# Tuning a nanobody against acyl carrier protein

The target was acyl carrier protein from Gammaproteobacteria, and the binder was a nanobody (VHH). All structures and binding effects here were computed, not measured, and may be mistaken.

Target sequence: MPDYQTCVDYILRVLESHNRGTRPLGEATDLVADIGLSSLQVMELIEKLEDHFDISIPLNILPDITTIGDLAARLRDLDG

Starting nanobody: EVQLVESGGGLVQAGGSLRLSCVASGIGANLDFAAWYRQPPGNERDWVATITERRIQYADSVKGRFTVSRDNAKNTLYLQMNSLEPEDTATYYCWDFENRIWGQGTLVTVSS

Predicted starting complex, target first:
């Protein structure tokens, strides 16, 4: 599994197409409050991550995830 | 603001069934991305099931016995629990992803 920063970089790349604001995205960016992703868009992101990293993401982790960084850290830890 | 209210808990004998409900209310309330969790007495909260617009996932311990479903017209999430075991005793909570809120919980007690 790639390191934390590699996960952050890929998440940022995927989310660039959803960023309609002028604010730059970063690891502290809130997936819902700052970007405004819908529940469907969150699932699309998860599916892209699963395809890119060839993993299965358990959805039980989601209450602990607020930011891009939170997601990246959990992705790094999935493939041990 | 959105609120989640669970109901349907109670005392049931092992092997029995219960159906839990979680009603979402408030402006913009929906359960498009929602989950059931449970907290056994004296233990941490455990994942039960998640339902999204794209997939449904279950914990291994409940797969085949529990079924989650959603009625969008009523903004209600259901958990049908069959073949209940004493180990299923817990306070059951629903969770809403978009608003990041939990309900207050409904207690299920399964006696042997």
């Amino acid at each position: 599994m790639p390191d934390y920063q590699t996960c952050v970089d890929y998440i940022l790349r995927v989310l660039e197409s959803h960023n309609r604001g002028t604010r730059p995205l970063g690891e502290a960016t809130d997936l819902v409050a700052d970007i405004g992703l819908s529940s469907l868009q969150v699932m699309e992101l998860i599916e892209k991550l699963e395809d890119h990293f060839d993993i299965s993401i358990p959805l039980n982790i989601l209450p602990d995830i607020t930011t891009i960084g939170d997601l990246a850290a959990r992705l790094r830890d999935l493939d041990g | 603001e959105v609120q989640l209210v669970e109901s349907g808990g109670g005392l049931v004998q092992a092997g029995g069934s219960l159906r839990l409900s979680c009603v979402a209310s408030g402006i913009g309330a929906n359960l498009d991305f929602a989950a059931w969790y449970r907290q056994p007495p004296g233990n941490e909260r455990d994942w039960v099931a998640t339902i999204t617009e794209r997939r449904i996932q279950y914990a291994d311990s409940v797969k085949g016995r529990f079924t989650v479903s959603r009625d969008n017209a009523k903004n209600t999430l259901y958990l049908q629990m069959n073949s209940l075991e004493p180990e299923d005793t817990a306070t059951y909570y629903c969770w809403d992803f978009e608003n990041r809120i939990w309900g207050q919980g409904t207690l299920v007690t399964v006696s042997s």

Residues are numbered sequentially along each chain, without an antibody numbering scheme.

In the starting model, the nanobody's CDR1 and CDR2 loops lay against the target's Ser39, Leu40, Met43 and Leu59, with salt bridges to Glu47 and Glu50. CDR3 stretched from the target's Asp30 and Val32 to Ser39 and Leu62, while framework residues met Asn60 and Pro63. Each step made one mutation in the parent, the best nanobody so far.

## 1. Phenylalanine 97 to leucine

Phe97, in CDR3, packed against the target's Val32 and Val42. The leucine mutant was predicted to bind more avidly than the starting design and became the parent.

Leu97 kept only Val42, and binder Arg54 lost the target's Leu40. However, binder Phe33 reached the target's Leu59, Glu98 reached Ser38, and Arg100 hydrogen-bonded to the Thr66 backbone. The smaller hydrophobic side chain may have let its neighbors settle closer.

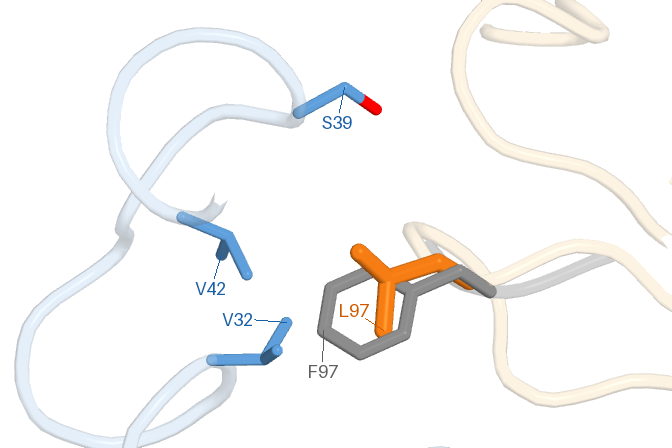
Phenylalanine 97 (gray, old) to leucine (orange, new), with the target's Val32, Ser39 and Val42 in blue. These views use one predicted model apiece and draw its polar contacts as dashes; the discussion ignores those that don't recur across predictions.

## 2. Phenylalanine 33 to valine

Phe33, in CDR1, touched the target's Ser39, Ile46, Leu59 and Leu62. Judged against the parent, valine conferred improved predicted binding and was carried forward.

Val33 rested on Ser39 and Met43, while binder Asp32 gained the target's Leu40 and Leu97 gained Ser39. Binder Glu53 lost its hydrogen bond to the Leu40 backbone, and Arg54 lost Met43 and a salt bridge to Glu44. A compact side chain probably fitted better against this helix.

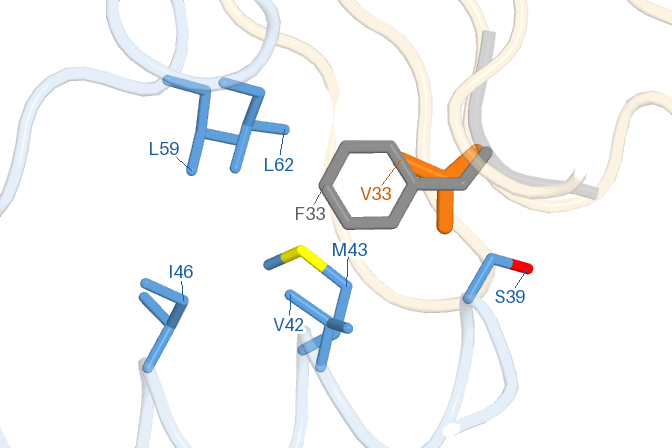
Phenylalanine 33 to valine, with the target's Ser39, Met43, Ile46, Leu59 and Leu62.

## 3. Glutamine 57 to glutamate

Gln57, in CDR2, packed on the target's Leu59 and hydrogen-bonded to its backbone. The glutamate version was expected to stick about as well as the parent, which was retained.

Glu57 preserved both interactions, and binder Arg55 added a hydrogen bond to the target's Ile57 backbone. The similar shape apparently mattered more than the charge.

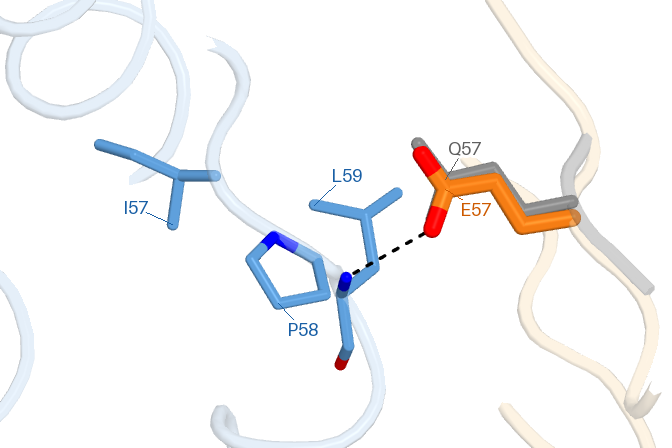
Glutamine 57 to glutamate, beside the target's Ile57, Pro58 and Leu59.

## 4. Glutamate 53 to proline

Glu53, in CDR2, leaned on the target's Leu40. The proline mutant was predicted to bind much as the parent did and was not adopted.

Pro53 also touched Leu40, suggesting that this nonpolar contact needed no acidic group.

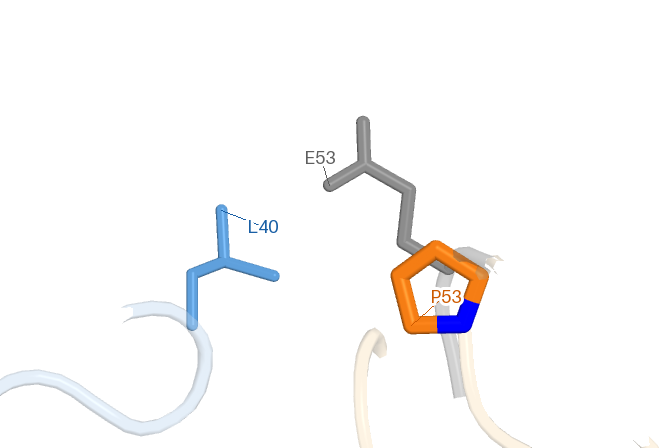
Glutamate 53 to proline, next to the target's Leu40.

## 5. Arginine 100 to serine

Arg100, in CDR3, formed a salt bridge with the target's Asp30, packed on Val32 and Thr66, and hydrogen-bonded to the Thr66 backbone. Serine conferred diminished predicted binding, so the parent stayed.

Ser100 made no lasting contact, probably lacking both the reach and the charge.

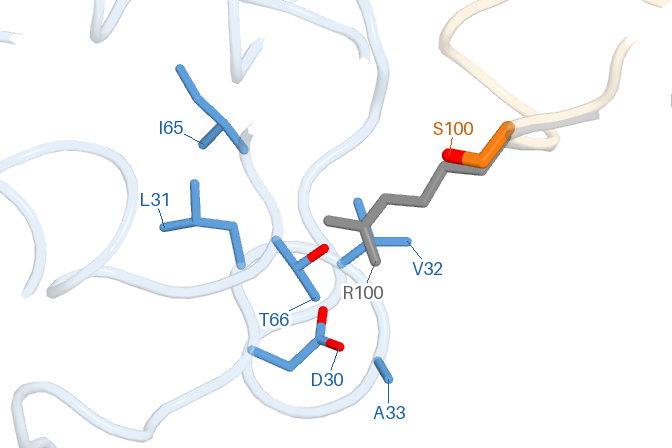
Arginine 100 to serine, near the target's Asp30, Val32 and Thr66.

## 6. Arginine 100 to leucine

The parent's Arg100 linked the target's Asp30, Val32 and Thr66. With leucine there, the binder was expected to stick far worse and was discarded.

Leu100 touched only Val32. Hydrophobic packing seemed a poor substitute for the salt bridge and hydrogen bond.

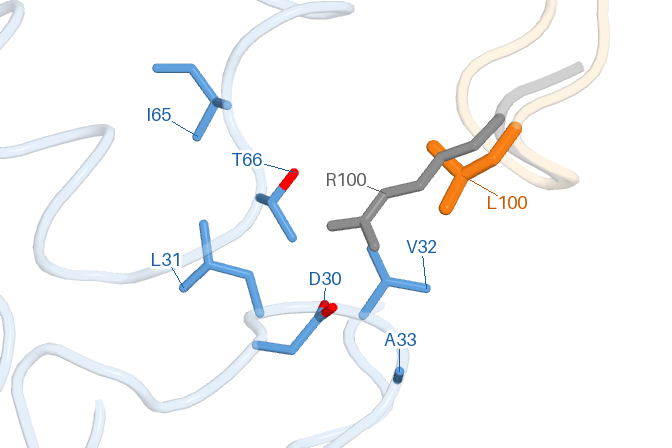
Arginine 100 to leucine, with the target's Asp30, Val32 and Thr66.

## 7. Arginine 100 to tyrosine

Tyrosine replaced the same arginine, the partner of the target's Asp30 and Thr66. This mutant was predicted to bind much less avidly than the parent and was dropped.

Tyr100 packed on the target's Val32 and Ile65 and hydrogen-bonded to the Ile65 backbone. These contacts apparently could not make up for leaving Asp30 unpaired.

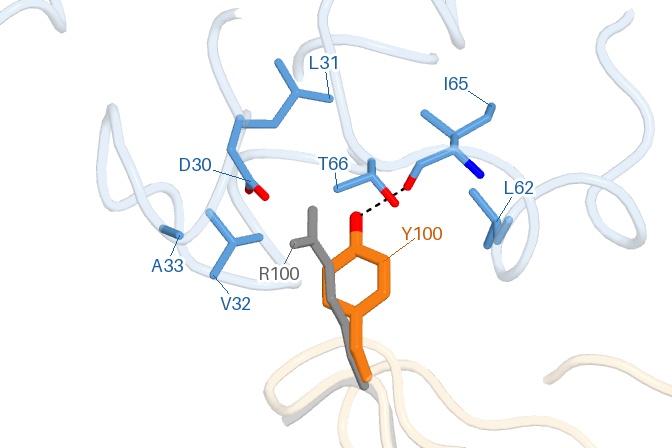
Arginine 100 to tyrosine, among the target's Asp30, Val32, Ile65 and Thr66.

## 8. Arginine 100 to methionine

Arg100 reached the target's Asp30 with a long, charged side chain, whereas methionine is long but neutral. The mutation lowered predicted binding and was not kept.

Met100 lay against the target's Pro63 instead, suggesting that length alone was insufficient.

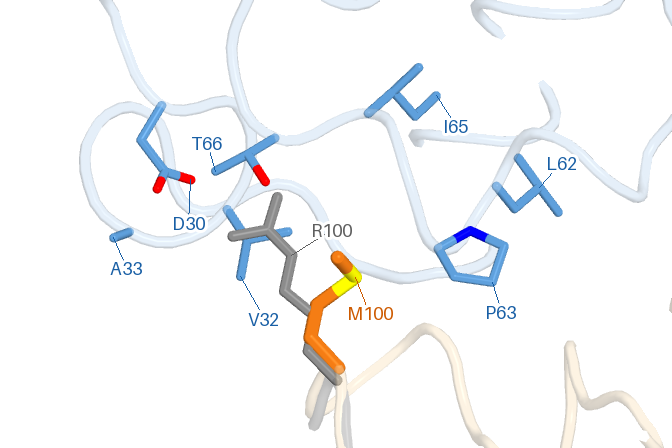
Arginine 100 to methionine, with the target's Asp30, Pro63 and Thr66.

## 9. Arginine 54 to lysine

Arg54, in CDR2, packed against the target's Glu47 and formed a salt bridge with it. The binder bearing lysine was expected to stick about as well as the parent, which remained in place.

Lys54, also long and positive, reproduced both interactions.

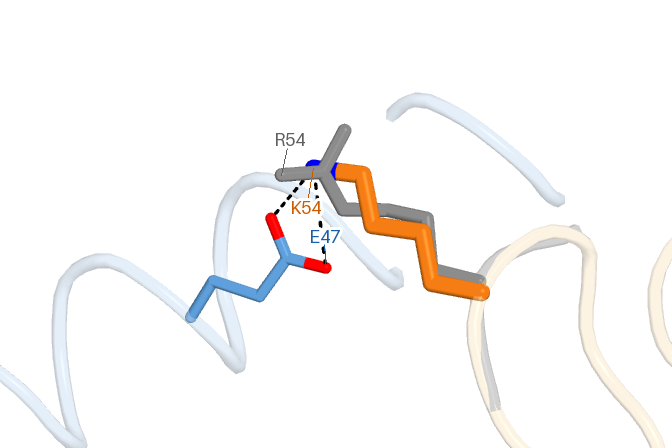
Arginine 54 to lysine, facing the target's Glu47.

## 10. Arginine 100 to asparagine

Asparagine put a short, neutral amide where Arg100 had held the target's Asp30, Val32 and Thr66. The mutant was predicted to bind less avidly than the parent and was set aside.

Asn100 only grazed the target's Pro63 and Thr66. Binder Leu97 gained Leu62, while Glu98 lost its packing on Ser39. Every replacement had lost the Asp30 salt bridge, a likely shared cause, though the contacts did not explain why leucine and tyrosine fared worst.

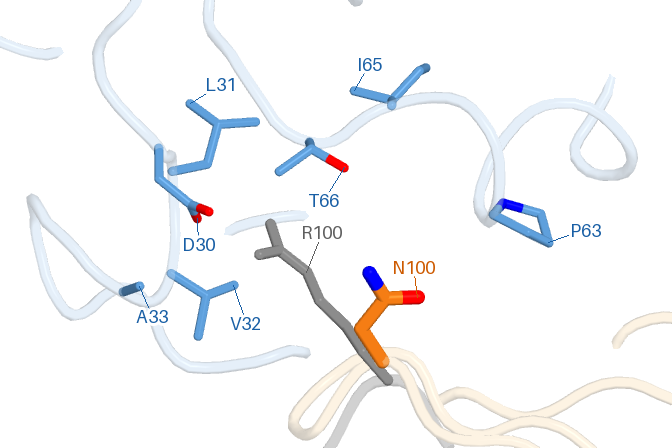
Arginine 100 to asparagine, near the target's Asp30, Pro63 and Thr66.

## 11. Valine 33 to isoleucine

Val33 sat against the target's Ser39 and Met43. Judged against the parent, isoleucine conferred greatly diminished predicted binding, so valine stayed.

Ile33 touched the same residues, but binder Asp32 lost the target's Leu40. Together with the phenylalanine result, this suggested limited room, although the contacts hardly accounted for so large an effect.

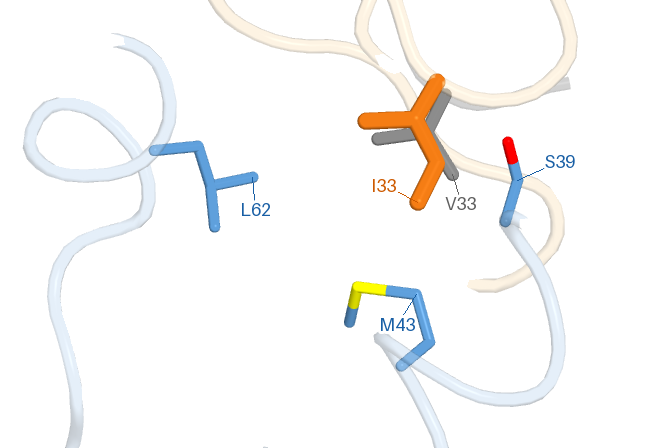
Valine 33 to isoleucine, with the target's Ser39, Met43 and Leu62.

## 12. Threonine 52 to leucine

Thr52, in CDR2, rested on the target's Met43. The binder bearing leucine was expected to stick far worse than the parent and was rejected.

Leu52 reached the target's Val42, Met43, Ile46 and Leu59. Binder Asp32 shifted from Leu40 to Ser39, and Glu53 gained Ser39 and a hydrogen bond to the Leu40 backbone. Meanwhile, binder Val33 lost Met43 and Arg54 lost its Glu47 salt bridge. The added bulk probably displaced neighbors that had fitted well.

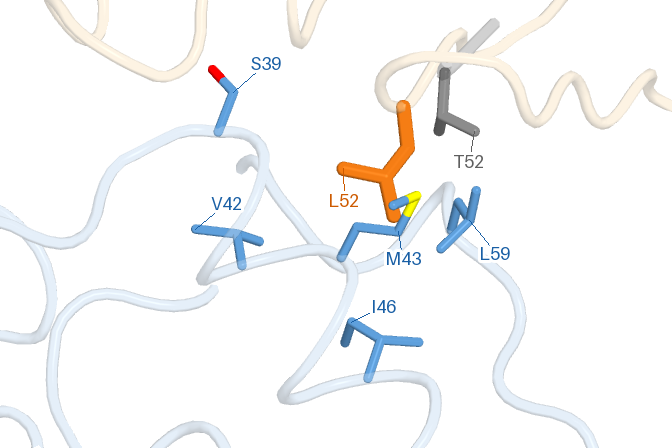
Threonine 52 to leucine, among the target's Val42, Met43, Ile46 and Leu59.

## 13. Glutamate 98 to glycine

Glu98, in CDR3, packed on the target's Ser39 and hydrogen-bonded to its side chain and backbone. The glycine mutant was predicted to bind about as the parent did and was not taken forward.

Gly98 merely brushed the target's Val32 and Ser39. The lost hydrogen bonds may have been worth little more than bonds to water.

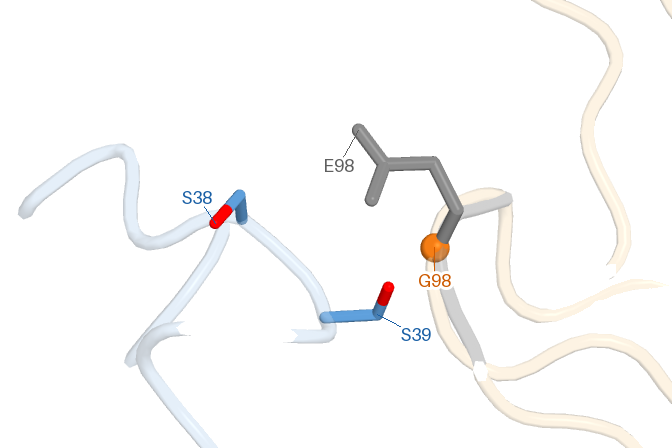
Glutamate 98 to glycine, beside the target's Ser38 and Ser39.

## 14. Arginine 54 to asparagine

Arg54 was paired with the target's Glu47. Asparagine conferred no clear change in predicted binding, and the parent stood.

Asn54 scarcely reached Glu47, so this salt bridge appeared dispensable.

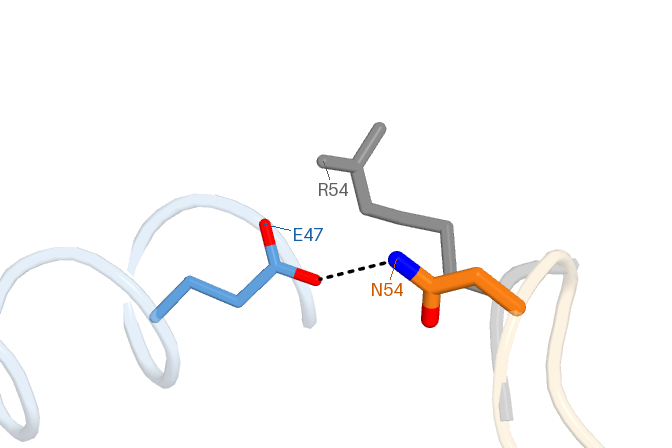
Arginine 54 to asparagine, opposite the target's Glu47.

## 15. Threonine 52 to tyrosine

Thr52 touched only the target's Met43. With tyrosine there, the binder was expected to stick worse than the parent, so threonine remained.

Tyr52 packed on the target's Leu40, Met43 and Glu47 and hydrogen-bonded to Glu47, which lost its salt bridge with binder Arg54. Since step 14 had tolerated that loss, crowding was the likelier cause, though size did not explain why leucine had fared worse still.

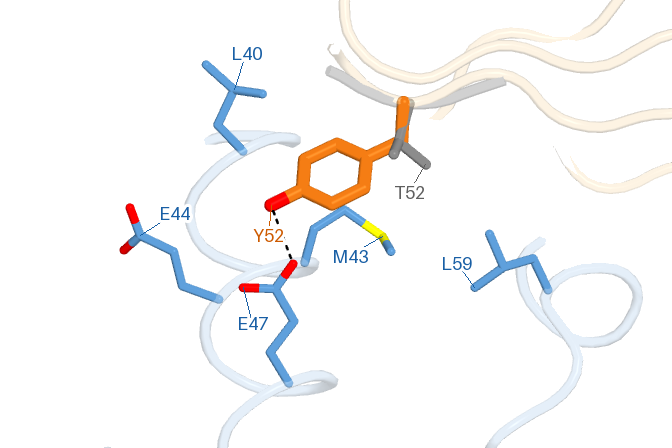
Threonine 52 to tyrosine, with the target's Leu40, Met43 and Glu47.

## 16. Glutamate 98 to tyrosine

Glu98 was hydrogen-bonded to the target's Ser39. The tyrosine mutant was predicted to bind less avidly than the parent and was dropped.

Tyr98 packed on the target's Ser38 instead. Glycine had given up the same hydrogen bonds harmlessly, so the bulky ring was probably at fault.

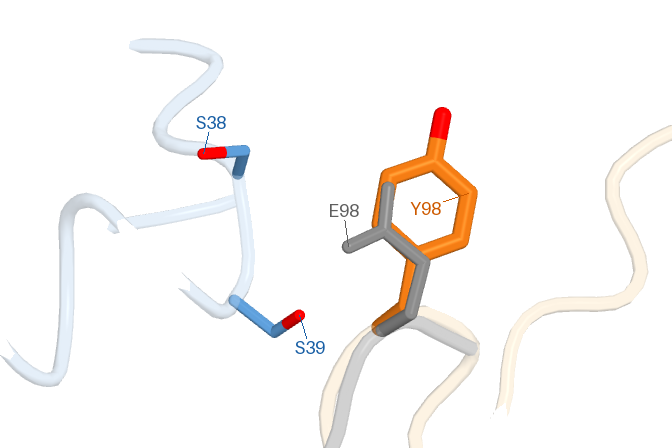
Glutamate 98 to tyrosine, near the target's Ser38 and Ser39.

## 17. Glutamate 53 to glutamine

Glu53 lay against the target's Leu40. Glutamine left predicted binding essentially unchanged, and the parent was kept.

Like proline, Gln53 maintained the contact, again suggesting that charge mattered little here.

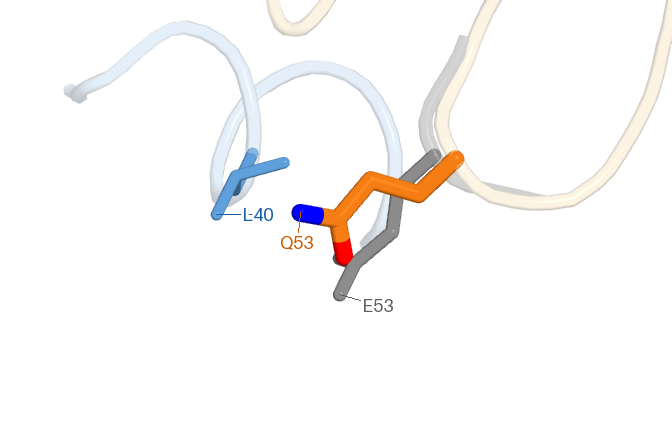
Glutamate 53 to glutamine, next to the target's Leu40.

## The resulting design

The best design combined phenylalanine 97 to leucine with phenylalanine 33 to valine. It was predicted to bind far better than the starting nanobody, with moderate confidence in the modelled interface.

Final nanobody: EVQLVESGGGLVQAGGSLRLSCVASGIGANLDVAAWYRQPPGNERDWVATITERRIQYADSVKGRFTVSRDNAKNTLYLQMNSLEPEDTATYYCWDLENRIWGQGTLVTVSS

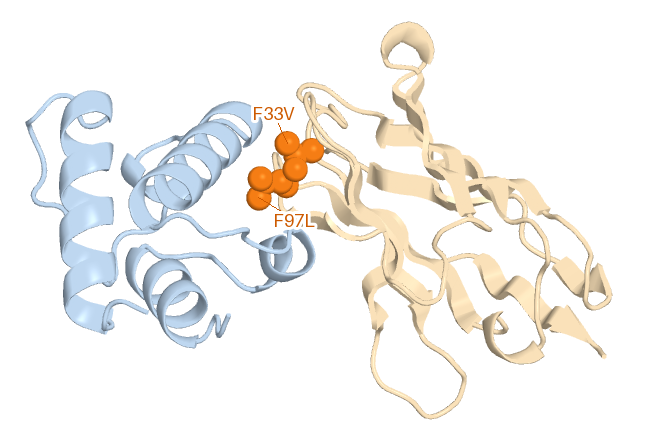
The final complex, with the target in pale blue, the nanobody in pale orange and the mutated side chains as orange spheres.

## What this target wants from a binder

The predictions favored compact side chains against the target helix bearing Ser39, Val42 and Met43: valine at binder position 33, threonine at 52 and leucine at 97. Larger residues there fared worse, even when they touched more of the target. Arginine was preferred at binder position 100, where it paired with the target's Asp30 and reached the Thr66 backbone. Every neutral replacement tried weakened predicted binding.

Binder positions 53, 54 and 57 tolerated changes in charge, and 98 accepted glycine but not tyrosine. Binder Tyr37, Trp47, Thr50, Arg55, Trp95 and Trp102 covered the target's Glu50 and the stretch from Leu59 to Pro63, but were never mutated, so their importance remained untested. Overall, the predictions favored keeping the arginine opposite Asp30 and avoiding extra bulk around Ser39 and Met43.